A phenylalanine sits in a long loop of the DUF7768 domain-containing protein from Zhonglingvirus, among serines, a histidine and a proline. This loop and the helices near it form the site for a 90-residue helical minibinder. Every structure and every statement about binding here comes from computation, not experiment.

Target: MKKNILIYIAGPYRSISHPSLGFFSVSDNIKRAEQTAINAVNALSKYGVYPLTPHLNTAHFERYTQVPEDMYWLDGTMAMMEQCDAVLLADHPALDMSQGTADEVKRAQELGMPVCRTVAELEECIASKVSQDGAFEYFIPRVHY

Starting binder: SEEEAYELLENIEGGLAPLRRYVEKKAKPGSRETLISMIDSSLAEAKSLSLSESIEREEAILEAAESAGETDIAKIAANFLAFLREEEAQ

At the start, the binder's Asn11 on helix 1 and Phe80 and Phe83 on helix 4 gather around that phenylalanine, the target's Phe23. Binder Asn79 hydrogen-bonds to the backbone of target His18 and Pro19, while binder Glu3, Tyr6 and Glu10 meet target Arg63. All swaps are in the binder, and each design is compared with the working design, the best so far.

## Design 1: G15A/D72N

With G15A/D72N, predicted affinity increases. Binder Gly15, on helix 1, makes only a backbone hydrogen bond to target Ser15, whereas alanine packs against target Phe23. On helix 4, Asp72 grazes target Pro19 and Asn72 has no lasting contact. Binder Asn11 loses its hydrogen bonds, but Glu10 and Phe83 gain packing. A helix-favoring methyl beside an aromatic ring is a plausible benefit, though the swaps are not separated. Both enter the working design.

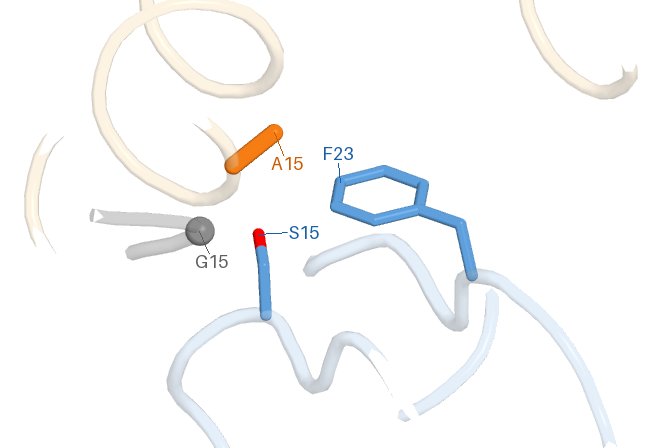
G15A beside target Ser15 and Phe23, with the old side chain gray, the new one orange and target residues blue. Dashes in these pictures mark polar contacts in a single prediction; the description keeps to bonds found in a majority of the models.

## Design 2: L19M

L19M comes out behind in the prediction. Neither leucine nor methionine holds a contact with the target from this helix 1 position. Binder Asn11 and Ile76 gain hydrogen bonds and Glu10 leaves target Val26, which does not readily explain the loss. Leu19 stays.

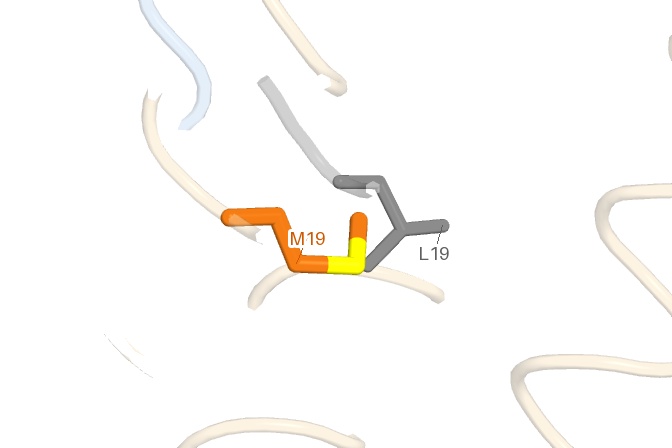
L19M, with no target residue near enough to draw.

## Design 3: N79E/F83E

N79E/F83E is computed to be strongly unfavorable. On helix 4, Asn79 bonds to the backbone of target His18 and Pro19 and rests on Gly22, while binder Phe83 lies against target Phe23 and Ser25. With the glutamates, the binder cannot be placed reliably. Glutamate can neither donate hydrogen bonds as an amide does nor replace an aromatic face, so either swap could be responsible. Both are dropped.

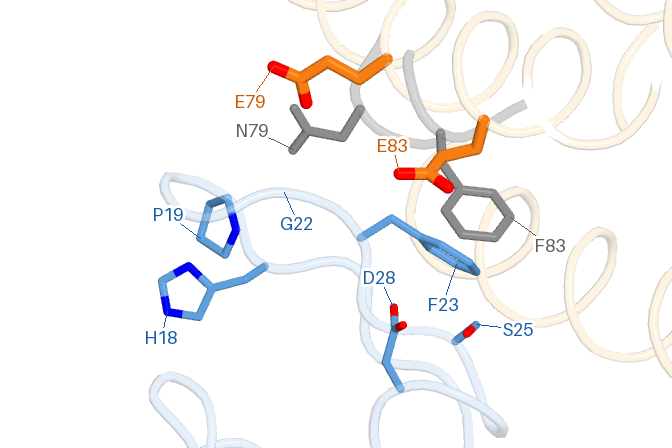
N79E/F83E with target His18, Pro19, Gly22, Phe23, Ser25 and Asp28.

## Design 4: N11D/I76W

N11D/I76W is expected to be a weaker binder. Asp11 keeps the asparagine's packing on target Phe23, adds Ser25 and bonds to the Val26 backbone. Binder Ile76 only brushes target Ser17, and tryptophan finds no stable contact. Binder Glu7 gains target His60, but binder Asn79 loses its bonds to the loop backbone. Perhaps the bulky indole unsettles helix 4, although the new charge may also matter. Neither is kept.

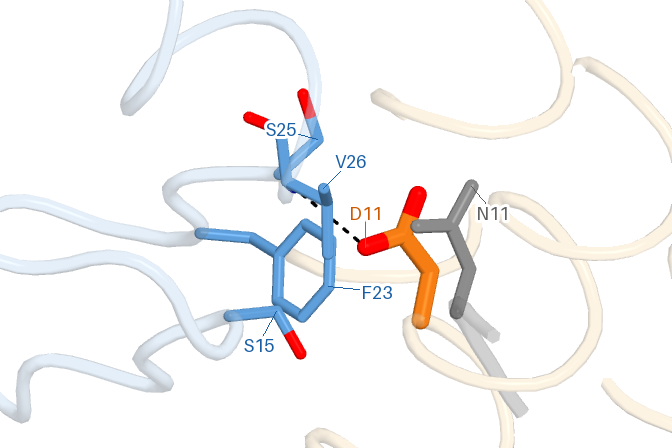
N11D with target Ser15, Phe23, Ser25 and Val26.

## Design 5: Y6L

Predicted affinity decreases sharply with Y6L. Binder Tyr6, early in helix 1, packs against target Arg63, and leucine makes no lasting contact in its place. The binder also shifts, and its Asn79 loses the bond to the backbone of target Pro19. The damage may therefore reflect how this version settles on the target more than any need for a ring. Tyr6 remains.

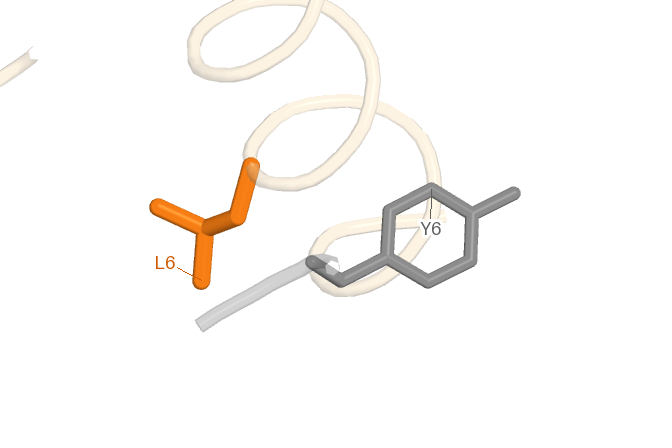
Y6L, with the old binder laid onto the new pose and no target residue within drawing range.

## Design 6: E13K/R21N

E13K/R21N comes out ahead in the prediction. Neither helix 1 position holds a target contact before or after, and binder Glu10 merely loses its packing on target Val26, so the contacts leave the gain unexplained. In the starting model, binder Arg21 lies near target Arg14, and removing that like charge might help, but this is conjecture. Both swaps join the working design.

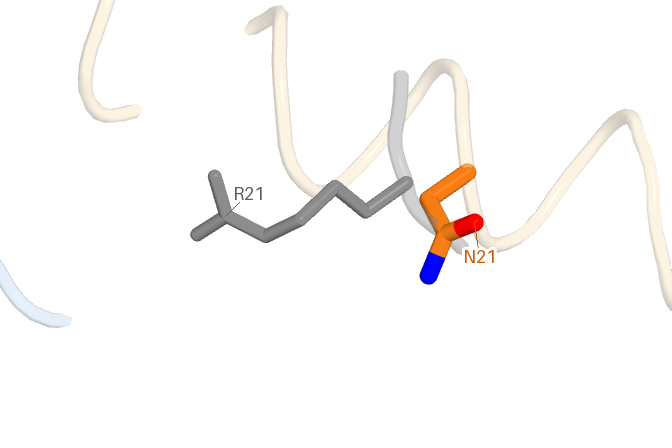
R21N, with no target residue close enough to show.

## Design 7: E10V/A15L

E10V/A15L is expected to be a much weaker binder, and its placement on the target becomes uncertain. Binder Glu10 forms a salt bridge with target Arg63, despite lying near target Glu62, and binder Ala15 fits against target Phe23. Valine gives up the charge pair, and leucine may crowd the loop. Their shares cannot be told apart, and both are discarded.

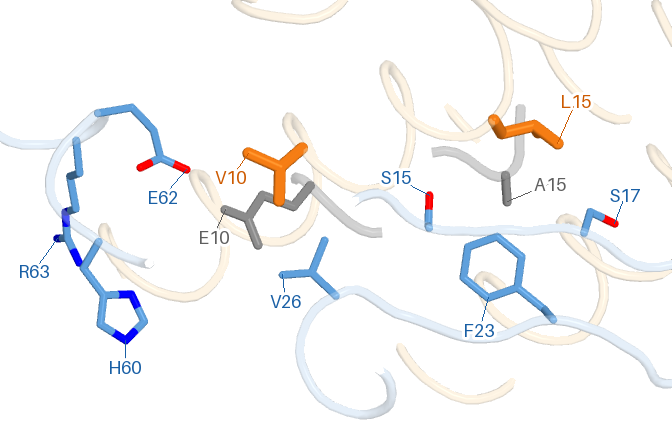
E10V/A15L with target Ser15, Ser17, Phe23, Val26, His60, Glu62 and Arg63.

## Design 8: N11S/F80Y

For N11S/F80Y, predicted affinity decreases. Both binder positions still pack on target Phe23, and binder Glu7 even gains a salt bridge to target Arg63 and a bond to the Ser27 backbone. The contacts give no clear cause, though serine offers less surface and a tyrosine hydroxyl can be costly to bury. Asn11 and Phe80 stay.

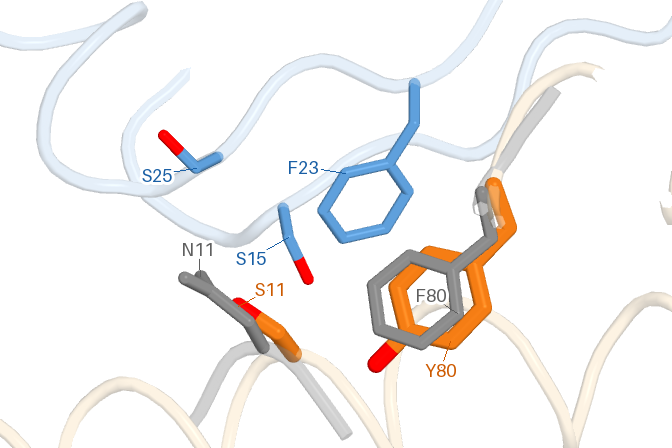
N11S/F80Y with target Ser15, Phe23 and Ser25.

## Design 9: P18N

P18N is computed to be favorable. Binder Pro18, in helix 1, has no lasting target contact, whereas asparagine packs on target Ile16 and hydrogen-bonds to the backbone of Ser17 and Met97. Binder Asn11 regains target Ser15 and Ser25, while binder Phe83 leaves Ser25.

This swap stands alone, so it earns the credit. An amide suits exposed backbone because it both donates and accepts hydrogen bonds, and removing proline may also relax the helix. Asn18 becomes part of the working design.

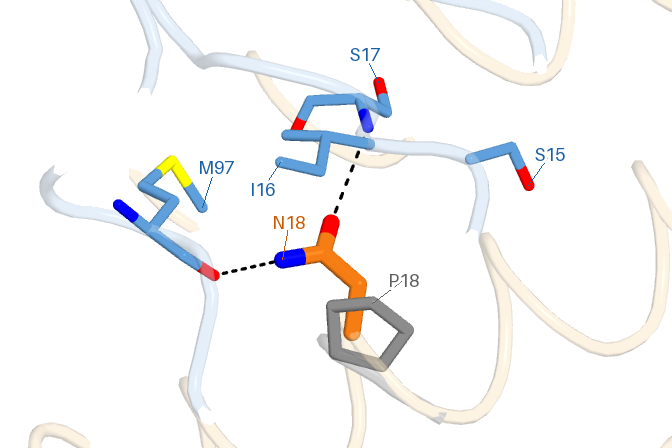
P18N with target Ser15, Ile16, Ser17 and Met97, the old binder laid onto the new pose.

## Design 10: Y6N

Y6N leaves predicted affinity about the same. Binder Tyr6 now packs on target Glu62 and Arg63, and the smaller asparagine keeps only Arg63. The ring appears dispensable in this background, but without a gain the swap is not adopted.

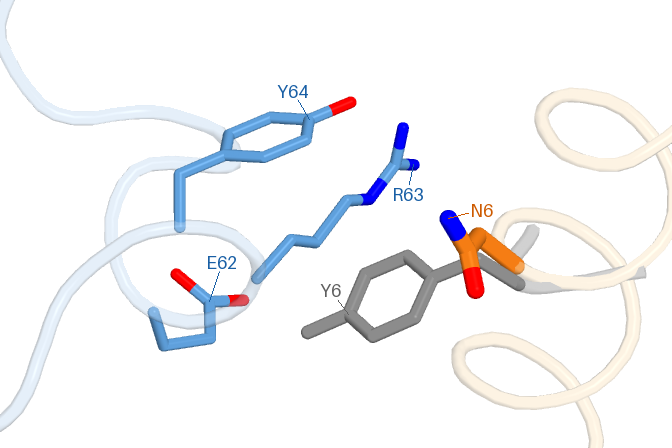
Y6N with target Glu62, Arg63 and Tyr64.

## Design 11: S42T/S48R

S42T/S48R comes out level in the prediction. Both positions lie on helix 2 and make no sustained target contact with either side chain, which probably explains why an added methyl and charge matter so little. The serines stay.

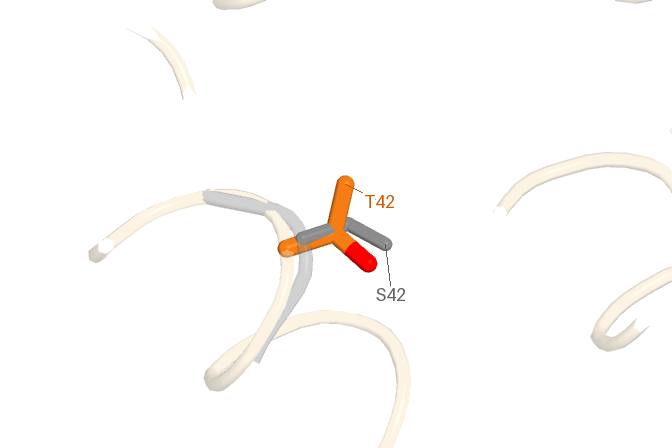
S42T, with no target residue near enough to draw.

## Design 12: Y6L/S42T

Y6L/S42T is computed to be roughly neutral and is not kept. Leu6 trades the tyrosine's contacts with target Glu62 and Arg63 for Tyr64, while Thr42 stays clear of the target. Binder Glu10 gains target Tyr13 and Val26, and binder Asn11 leaves Phe23. Y6L is very costly in design 5, so its effect seems to depend on context. The swaps adopted since may steady the binder, though a role for Thr42 is not excluded.

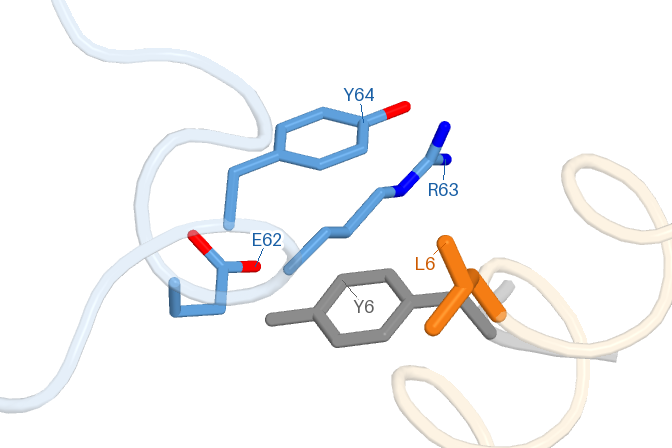
Y6L with target Glu62, Arg63 and Tyr64.

## Design 13: N21V

With N21V, predicted affinity barely moves. In the working design, binder Asn21 both packs on target Gln99 and hydrogen-bonds to it, while valine retains only the packing. That bond seems to be worth little, perhaps because water can replace it. Asn21 stays.

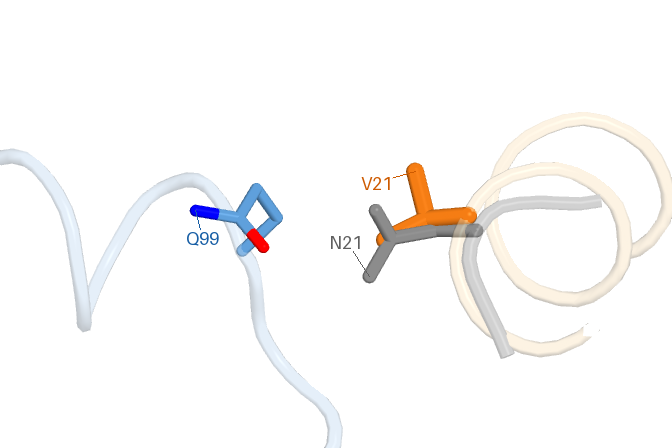
N21V beside target Gln99.

## Design 14: K75R

K75R is expected to bind about as well as the working design. Lysine and arginine both lean on target Pro19 from helix 4, and either long side chain presumably supplies enough nonpolar surface. Lys75 is retained.

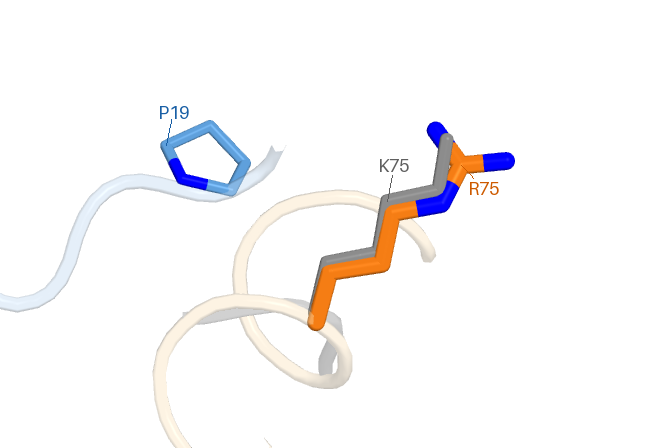
K75R beside target Pro19.

## Design 15: A17P/E86K

A17P/E86K makes no clear difference in the prediction. Binder Ala17 just grazes target Arg14 and proline loses that touch, while position 86 on helix 4 is free of the target with either charge. Binder Glu10 is no longer close to target Glu62, without evident benefit. Both positions look peripheral, and neither swap is taken.

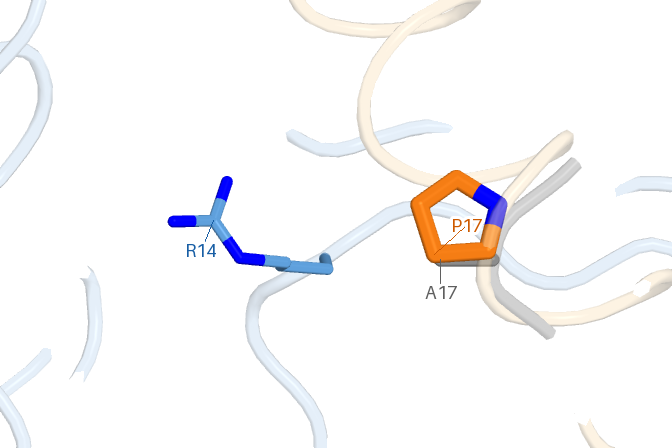
A17P near target Arg14.

## Design 16: Y6K/F83Y

Predicted affinity holds steady with Y6K/F83Y. Lys6 still packs on target Arg63 but loses Glu62, and Tyr83 meets target Phe23 as phenylalanine does. Keeping the ring probably preserves what matters at binder position 83. The working design is unchanged.

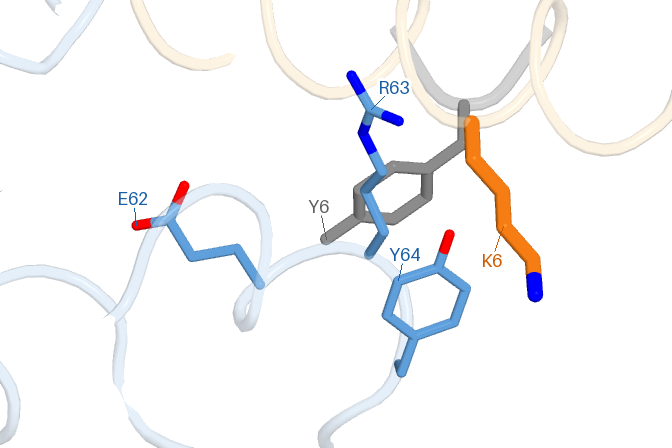
Y6K with target Glu62, Arg63 and Tyr64.

## Design 17: E10F/A15R

E10F/A15R is computed to be unfavorable. Binder Phe10 packs on target Tyr13, Arg14, Val26 and Glu62, but forfeits glutamate's hydrogen bond to His60 and salt bridge to Arg63. Binder Arg15 keeps alanine's contacts with target Ser15 and Phe23 and adds Ser17, while binder Ile76 and Phe80 lose their backbone bonds to that same Ser17. Extra packing apparently fails to repay the lost polar contacts. Both swaps are dropped.

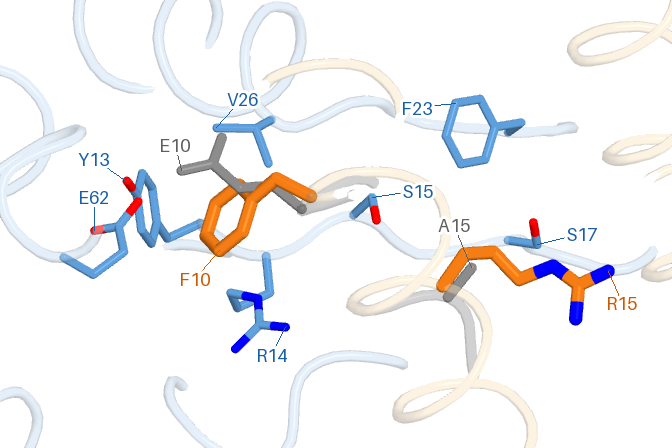
E10F/A15R with target Tyr13, Arg14, Ser15, Ser17, Phe23, Val26 and Glu62.

## What this target wants

The best overall is design 9, carrying E13K/G15A/P18N/R21N/D72N. It is expected to be a much stronger binder than the start, and its interface is modelled with confidence.

Final binder: SEEEAYELLENIKGALANLRNYVEKKAKPGSRETLISMIDSSLAEAKSLSLSESIEREEAILEAAESAGETNIAKIAANFLAFLREEEAQ

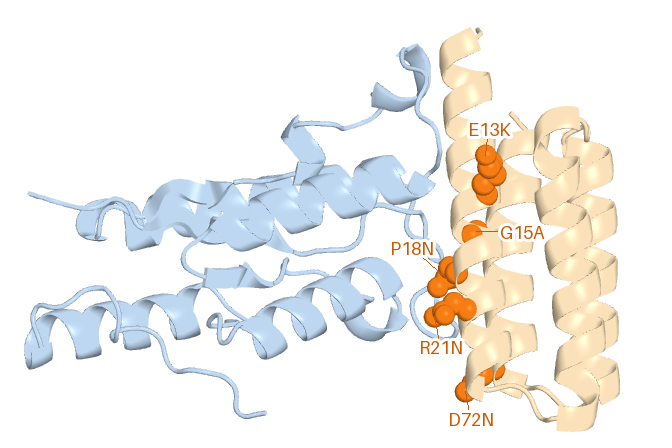
The final complex, with the target pale blue, the binder pale orange and side chains that differ from the start as orange spheres.

The predictions favor a binder that surrounds target Phe23 and pairs with the backbone of its loop. Around the ring they favor the binder's Asn11, a small Ala15, Phe80 and an aromatic at 83, either phenylalanine or tyrosine. For the backbone they favor neutral amides: binder Asn18 toward target Ser17 and Met97, and binder Asn79 toward target His18 and Pro19. Binder Ile76 packs on target Ser17, Pro19 and Met97, and binder Glu10 supplies an acid for target His60 and Arg63. Of these preferences, only Asn18 is isolated by a single swap.

Binder positions 6, 21 and 75 tolerate the alternatives tried in the final background, as do 17, 42, 48 and 86, which have little or no target contact. The predictions argue against methionine at 19 and against several pairings: acids at 79 and 83, a hydrophobic residue at 10 with a large one at 15, Asp11 with Trp76, and Ser11 with Tyr80.